Nanobody design against an Activator of Hsp90 ATPase homologue domain

The target was the Activator of Hsp90 ATPase homologue 1/2-like C-terminal domain-containing protein from Psychromicrobium.

Target sequence: MATHSIGTIQTEGETKWLVLERQLSGSKEATWRAITDPALLDRFIGRWEGDPSSGEVSFFMTAEGSTEASTYRVLECSPTEKLIVESDFMGTVWHLQLTVQDNGGASSLRFAQRIDDGITLSDVGPGWEYYLDRLVAVESGESVDSIVWDDYYPSAAYQALQG

Starting nanobody, numbered sequentially along the chain: DVQLVESGGGSVQAGGSLRLSCAASGKTSKIRAMGWFRQAPGKEREGVAAGRMYGDSPYYADSVKGRFTVSLDNAENTVYLQMNSLKPEDTALYYCAASTPIFGQLSKPESYQYWGQGTQVTVSS

Computed backbone of the complex, before any changes:
Amino acid sequence: MATHSIGTIQTEGETKWLVLERQLSGSKEATWRAITDPALLDRFIGRWEGDPSSGEVSFFMTAEGSTEASTYRVLECSPTEKLIVESDFMGTVWHLQLTVQDNGGASSLRFAQRIDDGITLSDVGPGWEYYLDRLVAVESGESVDSIVWDDYYPSAAYQALQG
Amino acid sequence: DVQLVESGGGSVQAGGSLRLSCAASGKTSKIRAMGWFRQAPGKEREGVAAGRMYGDSPYYADSVKGRFTVSLDNAENTVYLQMNSLKPEDTALYYCAASTPIFGQLSKPESYQYWGQGTQVTVSS
């Protein structure tokens, strides 16, 4: 059940971002491992394969049963702090930034997606609310099965942000 | 594990109308979008119209906007395509498709994991 405020639209110059934030009970190091270790990431969204030092990885959306990889370029990887990745997903650019910060021994995660042409907020927003709540569940030792897609979509709030 | 059955194709004169339907059966709870694609002889398959289950922002190809309407009956896992003001250029084999990814793109055939056998639509001048 999604019981928190939805993400926001933030503007930096001419660029608009969908921004979602979560508070996590683990340290920033633990949260960093949850979003970068292929086995831990696979607990809530999917796994990547390949060598990040080459600048690209293959990502499999295993949470949705996909066997087809998406290529993600690794634009920045600052351990325990910031990850920037980008994919050309079917002609639409997906530019994602994840920032992890210490929060009194726990951590906070800021997820930001650049709103490029072709991004439909009323679809993409609920998707990230769902996957980030699955991350929170895994990190707190709860089952991802308690996070149910039908509770997230359709979203009147995201439809309103879409306009 | 998901099966799609189309119906409603046929022959019609230009300016006429047809209504296609497609019912999904099997493991339908994982379906997040349904839509229609078409393929004319010698051409690549193209997206026509699609919608997300319970969504309100359907996709339409530019060539059919204003003439075709896609609708979904979520309770029956059925997608419809109302085709009005048909043109000879609309002649094609029309495929129903179903998509399971949350982040799937409605217009892209690569986002669809399940496909029907197709139903022929022929528009004569």

Every structure and binding effect described here was predicted by computer, not measured.

Step 1. Phe103Tyr/Lys108Val changed the nanobody's CDR3. Phe103 had packed against target Met61, Trp94, Val124, Gly127, Trp128 and Tyr131, while Lys108 grazed target Met90. Predicted affinity fell sharply from that of the starting design, which remained the current lead. No reliable pose emerged. A hydroxyl may be costly to bury in so hydrophobic a pocket, though Val108 could have contributed.

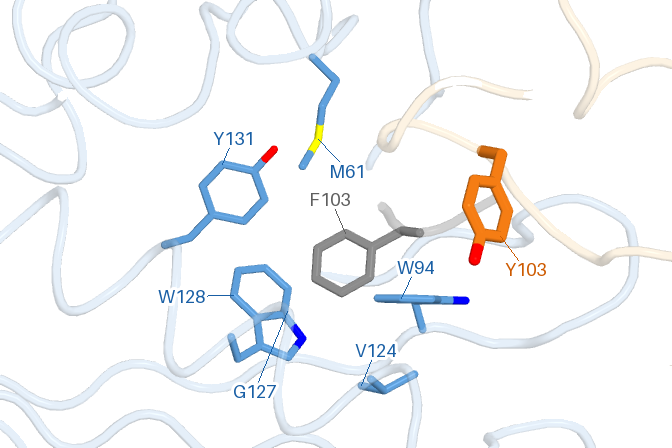
Phe103Tyr laid onto the earlier pose among target Met61, Trp94, Val124 and Trp128, with the old side chain gray, the new one orange and target residues blue. Each close-up shows one of several predicted models, with close polar atoms joined by dashes; the discussion ignores those that don't recur across predictions.

Step 2. Arg32Lys/Arg52Trp replaced CDR1 Arg32, which lay against target Trp149, and CDR2 Arg52, which packed on target Asp123 and Tyr153 and formed a salt bridge with Asp123. The variant underperformed the current lead by a wide margin in silico and could not be placed with confidence. Tryptophan cannot form that salt bridge, and lysine lacks arginine's flat group for stacking on rings, so either loss might have mattered.

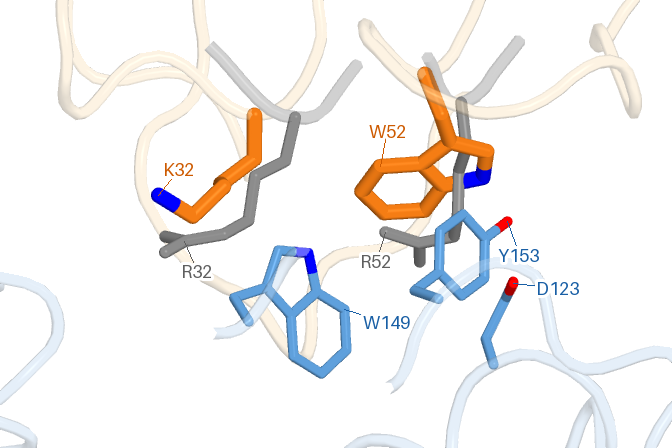
Arg32Lys and Arg52Trp with target Asp123, Trp149 and Tyr153.

Step 3. Arg52Met/Pro101His altered the same salt-bridging arginine and a CDR3 proline that brushed target Glu64. By the model, this variant was less likely to bind. The pose shifted: Met52 packed on Asp123 without a charge pairing, and His101 hydrogen-bonded to the Glu64 backbone. Despite other new contacts, binder Phe103 left target Val124, and binder Glu110 left Met90 and sat near the like-charged target Glu68. These costs probably outweighed the gains.

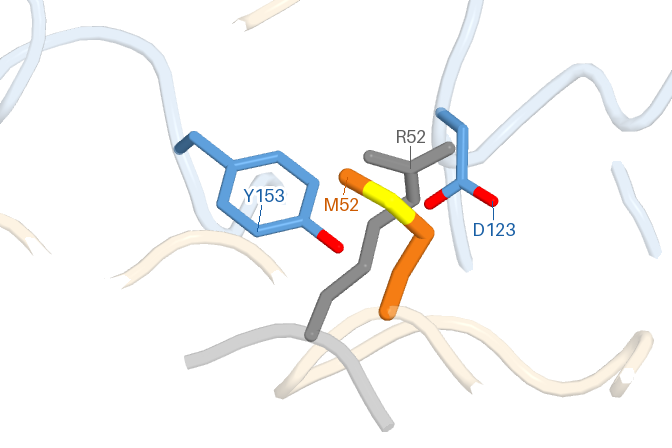
Arg52Met with target Asp123 and Tyr153.

Step 4. Gly55Leu/Phe103Ser combined a mutation in CDR2, where Gly55 skimmed target Tyr153, with another at the pocket-filling Phe103. The pair was predicted to be damaging. The nanobody adopted a different pose, with Leu55 on target Ile84 and Ser103 making backbone hydrogen bonds with target Cys77 and Ser78. Serine was probably too small and polar to anchor the original pose.

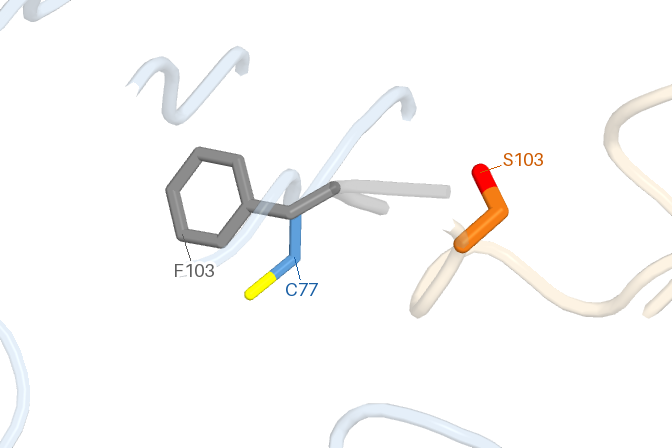
Phe103Ser near target Cys77, with the old binder laid onto the new pose.

Step 5. Ile102Tyr/Phe103Trp enlarged Phe103 and its neighbor. Ile102 had packed against target Glu64, Tyr130, Tyr131 and Trp149, and its backbone hydrogen-bonded to Glu64. The modelled affinity dropped steeply, and no dependable pose was found. Two bulkier side chains may have overfilled this part of the site.

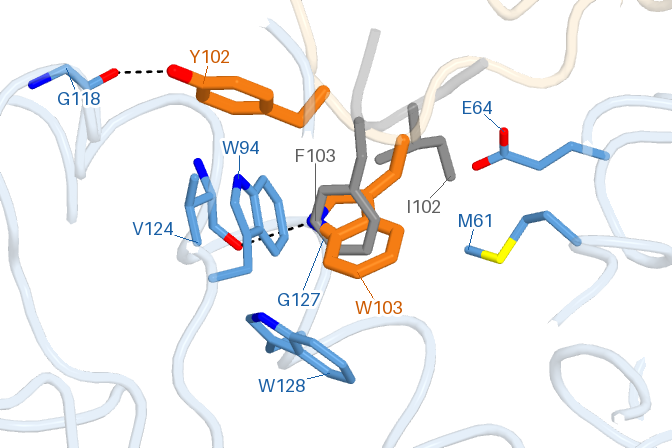
Ile102Tyr and Phe103Trp with target residues including Met61, Glu64, Trp94 and Trp128.

Step 6. Ile102Leu/Lys108Gly moved the branch point of the side chain lying against target Tyr130, Tyr131 and Trp149, and removed the lysine at the edge of Met90. The model rated the variant much less likely to bind and gave no trustworthy pose. Leucine's shape or a looser CDR3 backbone at Gly108 could have been responsible.

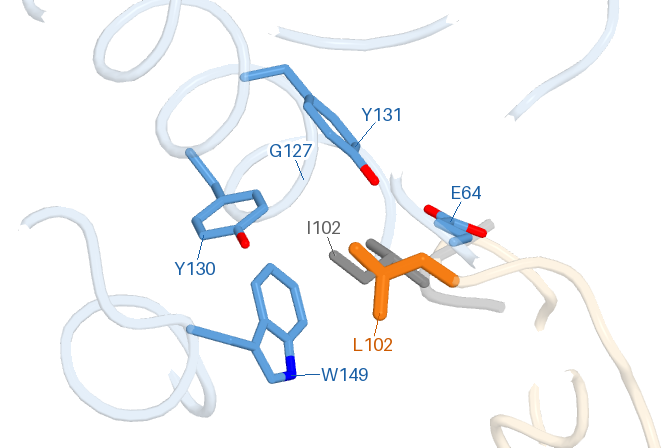
Ile102Leu with target Glu64, Gly127, Tyr130, Tyr131 and Trp149.

Step 7. Tyr54Trp/Phe103Tyr changed a CDR2 tyrosine in light contact with target Pro154, together with the phenylalanine in the hydrophobic pocket. This combination was predicted to be severely damaging, and its placement was uncertain. It shared Tyr103 with step 1, which strengthened the suspicion that the pocket disfavored a hydroxyl.

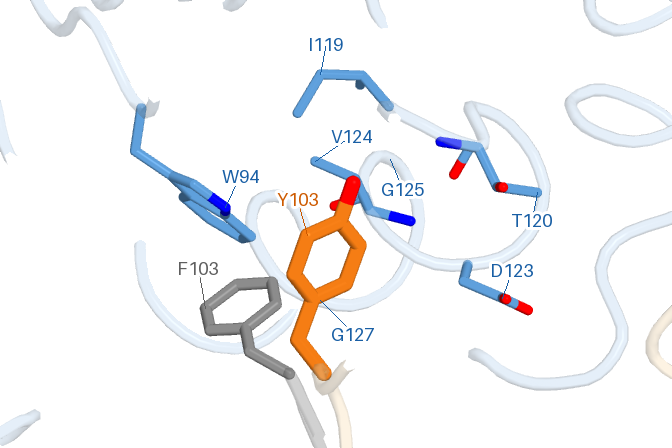
Phe103Tyr laid onto the earlier pose, near target Trp94, Asp123, Val124 and Gly127.

Step 8. Thr100Ser/Phe103Trp trimmed a CDR3 threonine that grazed target Glu64 and put a larger ring in place of Phe103. The variant fell far short of the current lead in silico, with no credible pose. Since the mutation at 100 was conservative and step 5 also carried Trp103, excess bulk in the pocket was the likelier cause.

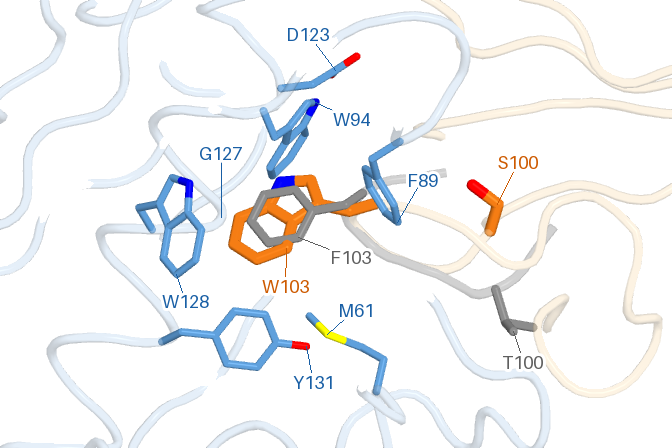
Thr100Ser and Phe103Trp with target residues including Met61, Phe89, Trp94 and Trp128.

Step 9. Glu110Phe/Ser111Leu made two late CDR3 positions hydrophobic. Glu110 had rested on target Met90, a loop residue that Ser111 only brushed. Predicted affinity fell heavily, and the model settled on no clear pose. The contacts did not explain this, as methionine usually suits nonpolar partners; the mutations may have disturbed the shape of CDR3.

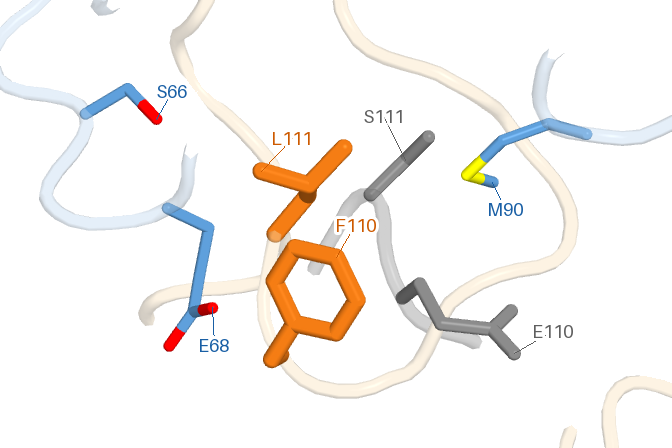
Glu110Phe and Ser111Leu with target Ser66, Glu68 and Met90.

Step 10. Asp56Asn/Ile102Ser neutralized a CDR2 aspartate at the fringe of target Gln159 and shortened the isoleucine packed against Tyr130, Tyr131 and Trp149. Binding became far less likely, by the model, and the pose was unresolved. Serine would cover those aromatic rings poorly, making it the more plausible cause.

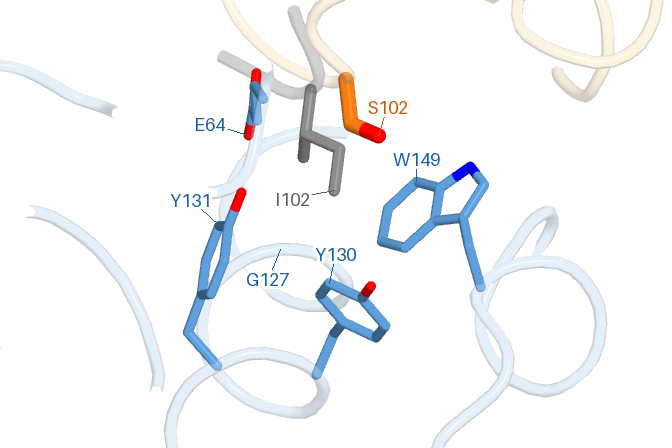
Ile102Ser laid onto the earlier pose, with target Glu64, Gly127, Tyr130, Tyr131 and Trp149.

Step 11. Met53Lys/Tyr54Gly changed CDR2 residues that lightly touched the target loop at Tyr153 and Pro154, respectively. The variant outperformed the starting design in silico and became the current lead. Lys53 and Gly54 still only skimmed that loop, so the contacts offered little explanation. Glycine may have eased the CDR2 turn, or lysine may have suited the acidic target.

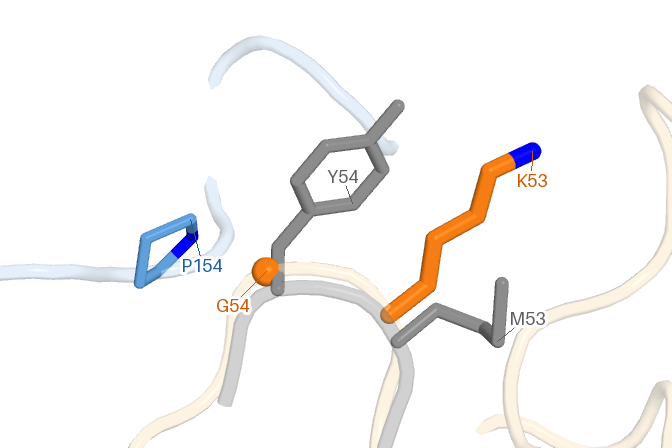
Met53Lys and Tyr54Gly with target Pro154.

Step 12. Asp56Ser/Pro101Ala replaced Asp56, which in the current lead hydrogen-bonded to target Gln159, and Pro101, at the edge of target Glu64. Predicted affinity rose, and both mutations were carried forward. Ser56 and Ala101 made only marginal contacts, but binder Thr100 gained a hydrogen bond to the Glu64 backbone. Removing the rigid proline may have let CDR3 settle, although shedding a negative charge could also have helped.

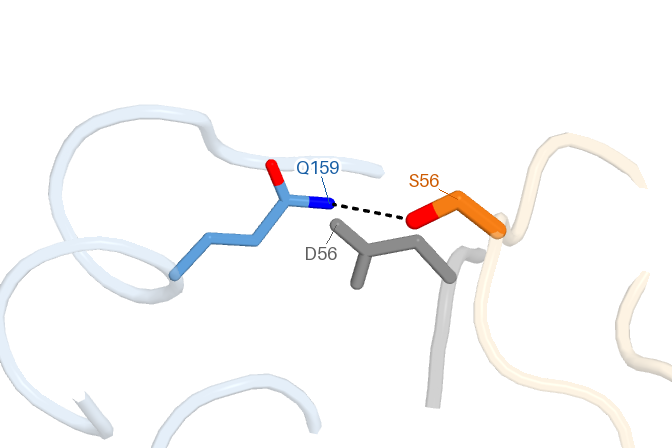
Asp56Ser with target Gln159.

Step 13. Gly54Ile/Gly55Met added side chains to two CDR2 glycines lying just against the target's Tyr153–Pro154 loop. The variant underperformed the current lead badly in silico. Ile54 packed on Pro154, while Met55 found no lasting partner. The extra packing did not account for the loss; the turn may have relied on backbone angles that favor glycine.

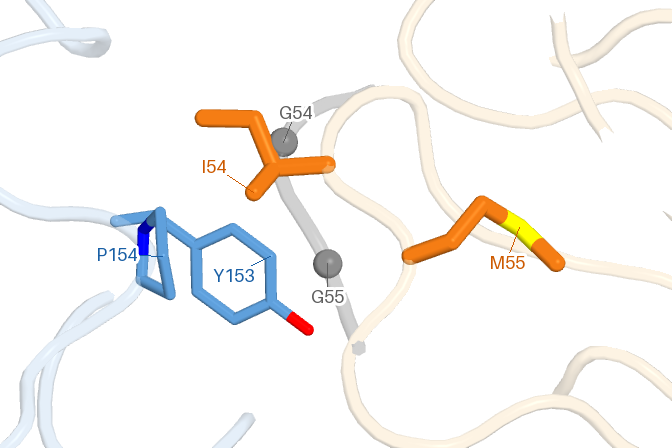
Gly54Ile and Gly55Met with target Tyr153 and Pro154.

Step 14. Arg32His/Ser111Pro exchanged the arginine on target Trp149 and the serine bordering target Met90. The model made binding less likely than for the current lead. His32 still packed on Trp149 and Pro111 now packed on Met90, so no lost contact explained the result. A mostly neutral histidine may offer the tryptophan less than arginine's positive charge does, or proline may have strained CDR3.

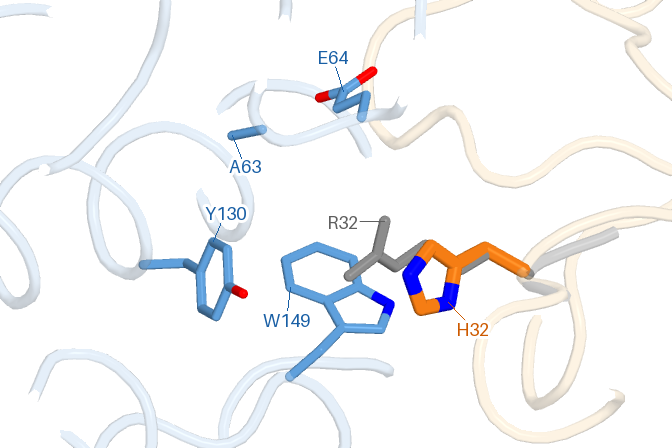
Arg32His with target Ala63, Glu64, Tyr130 and Trp149.

Step 15. Ile102Val/Gly104Leu changed the residues flanking Phe103: the isoleucine against target Glu64, Tyr130, Tyr131 and Trp149, and a glycine that brushed target Met90. The pair was predicted to be advantageous, and the variant became the current lead. Val102 kept the isoleucine's contacts and added target Gly127. Leu104 only grazed target Phe89 and Met90, but binder Gln105 gained a hydrogen bond to the Phe89 backbone. CDR3 may have seated more closely, through either mutation or both.

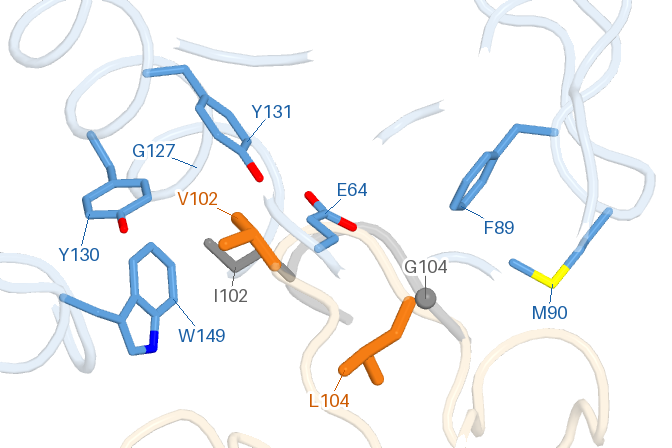
Ile102Val and Gly104Leu with target Glu64, Phe89, Met90, Gly127, Tyr130, Tyr131 and Trp149.

Step 16. Val102Leu/Gln105Leu replaced the valine beside target Gly127 and a CDR3 glutamine that packed on target Met90 and hydrogen-bonded to Thr92 and the backbones of Phe89 and Met90. Predicted affinity fell relative to the current lead. Leu102 lost Gly127 but held its other contacts, and Leu105 packed on Phe89 and Met90 without the hydrogen bonds. Nonpolar packing apparently could not replace them, though Leu102, also present in step 6, may have shared the blame.

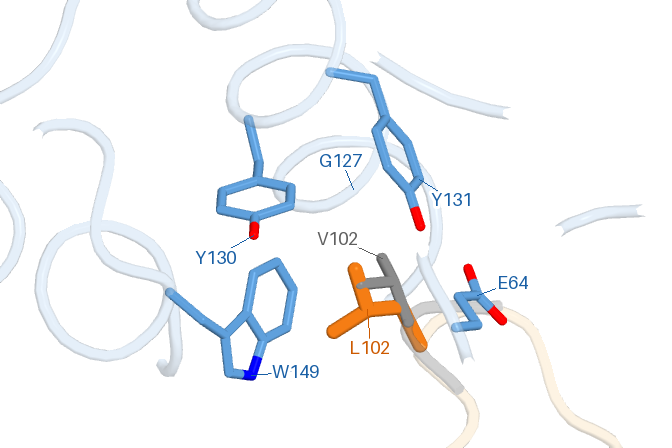
Val102Leu with target Glu64, Gly127, Tyr130, Tyr131 and Trp149.

Step 17. Arg52His/Ser56Ala changed the arginine paired with target Asp123 and the serine at the fringe of target Gln159. In silico, the variant underperformed the current lead. His52 packed on and hydrogen-bonded to target Tyr153 but did not reach Asp123. Ala56 had no stable contact, and binder Gln105 lost its bond to the Phe89 backbone. As in steps 2 and 3, the missing salt bridge was a likely cost.

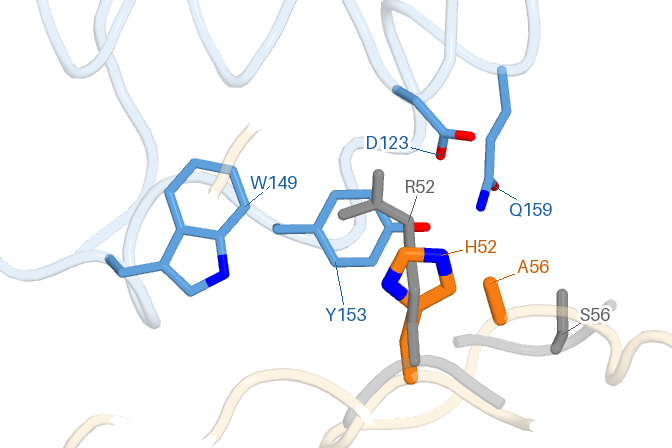
Arg52His and Ser56Ala with target Asp123, Trp149, Tyr153 and Gln159.

Step 18. Gly55Asp/Phe103Tyr altered the glycine near target Tyr153 and the pocket phenylalanine, which by now also packed on target Phe89 and made a backbone hydrogen bond to Glu64. The mutations were predicted to be highly damaging. Tyr103 lay against Phe89, Met90, Trp94, Asp123 and Val124, having lost Met61, Gly127, Trp128 and Tyr131. Asp55 made no persistent contact, binder Arg52 stopped packing on Asp123, and Gln105 lost its bond to Phe89. The hydroxyl probably kept the ring from seating, though losing Gly55 may also have hurt.

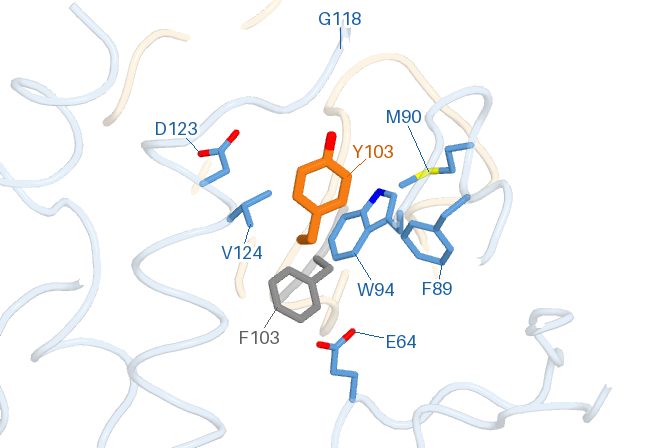
Phe103Tyr with target residues including Glu64, Phe89, Met90, Trp94, Asp123 and Val124.

The best design overall came from step 15 and carried Met53Lys/Tyr54Gly/Asp56Ser/Pro101Ala/Ile102Val/Gly104Leu. It far outperformed the starting nanobody in silico, and its interface was predicted with confidence.

Final sequence: DVQLVESGGGSVQAGGSLRLSCAASGKTSKIRAMGWFRQAPGKEREGVAAGRKGGSSPYYADSVKGRFTVSLDNAENTVYLQMNSLKPEDTALYYCAASTAVFLQLSKPESYQYWGQGTQVTVSS

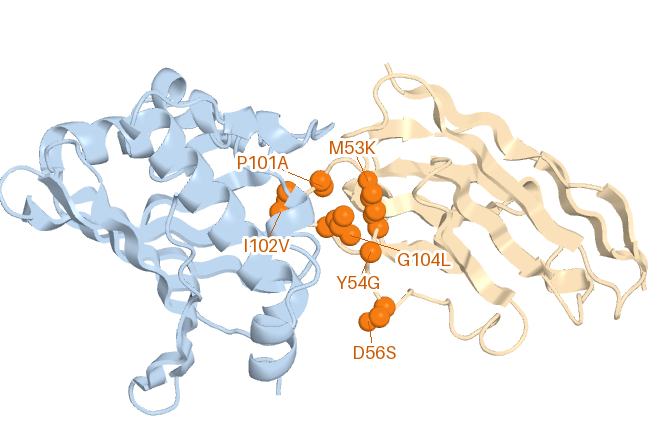
The whole final complex, with the target pale blue, the binder pale orange and the side chains that differ from the start as orange spheres.

For this target, the predictions favored an interface built around CDR3. Binder position 103 called for phenylalanine, filling the pocket of target Met61, Phe89, Trp94, Val124, Gly127, Trp128 and Tyr131. Position 102 suited a compact, beta-branched hydrophobic residue against the target's helical Tyr130, Tyr131 and Trp149, with valine in the best design. Hydrogen bonds framed this core: binder Thr100 and the backbone at 102 and 103 engaged target Glu64, while Gln105 engaged Phe89, Met90 and Thr92. Binder Lys108 and Glu110 covered Met90.

Outside CDR3, the predictions favored arginine at 52, for its salt bridge with target Asp123, and at 32, where it packed on Trp149 and hydrogen-bonded to Tyr130. Small residues suited positions 54 to 56. The model disfavored variants with tyrosine, tryptophan or serine at 103; leucine, tyrosine or serine at 102; leucine at 105; large hydrophobic residues at 110 and 111; or replacements for Gly55 or either arginine. Because every mutation was tested in a pair, these single-position preferences remained inferences.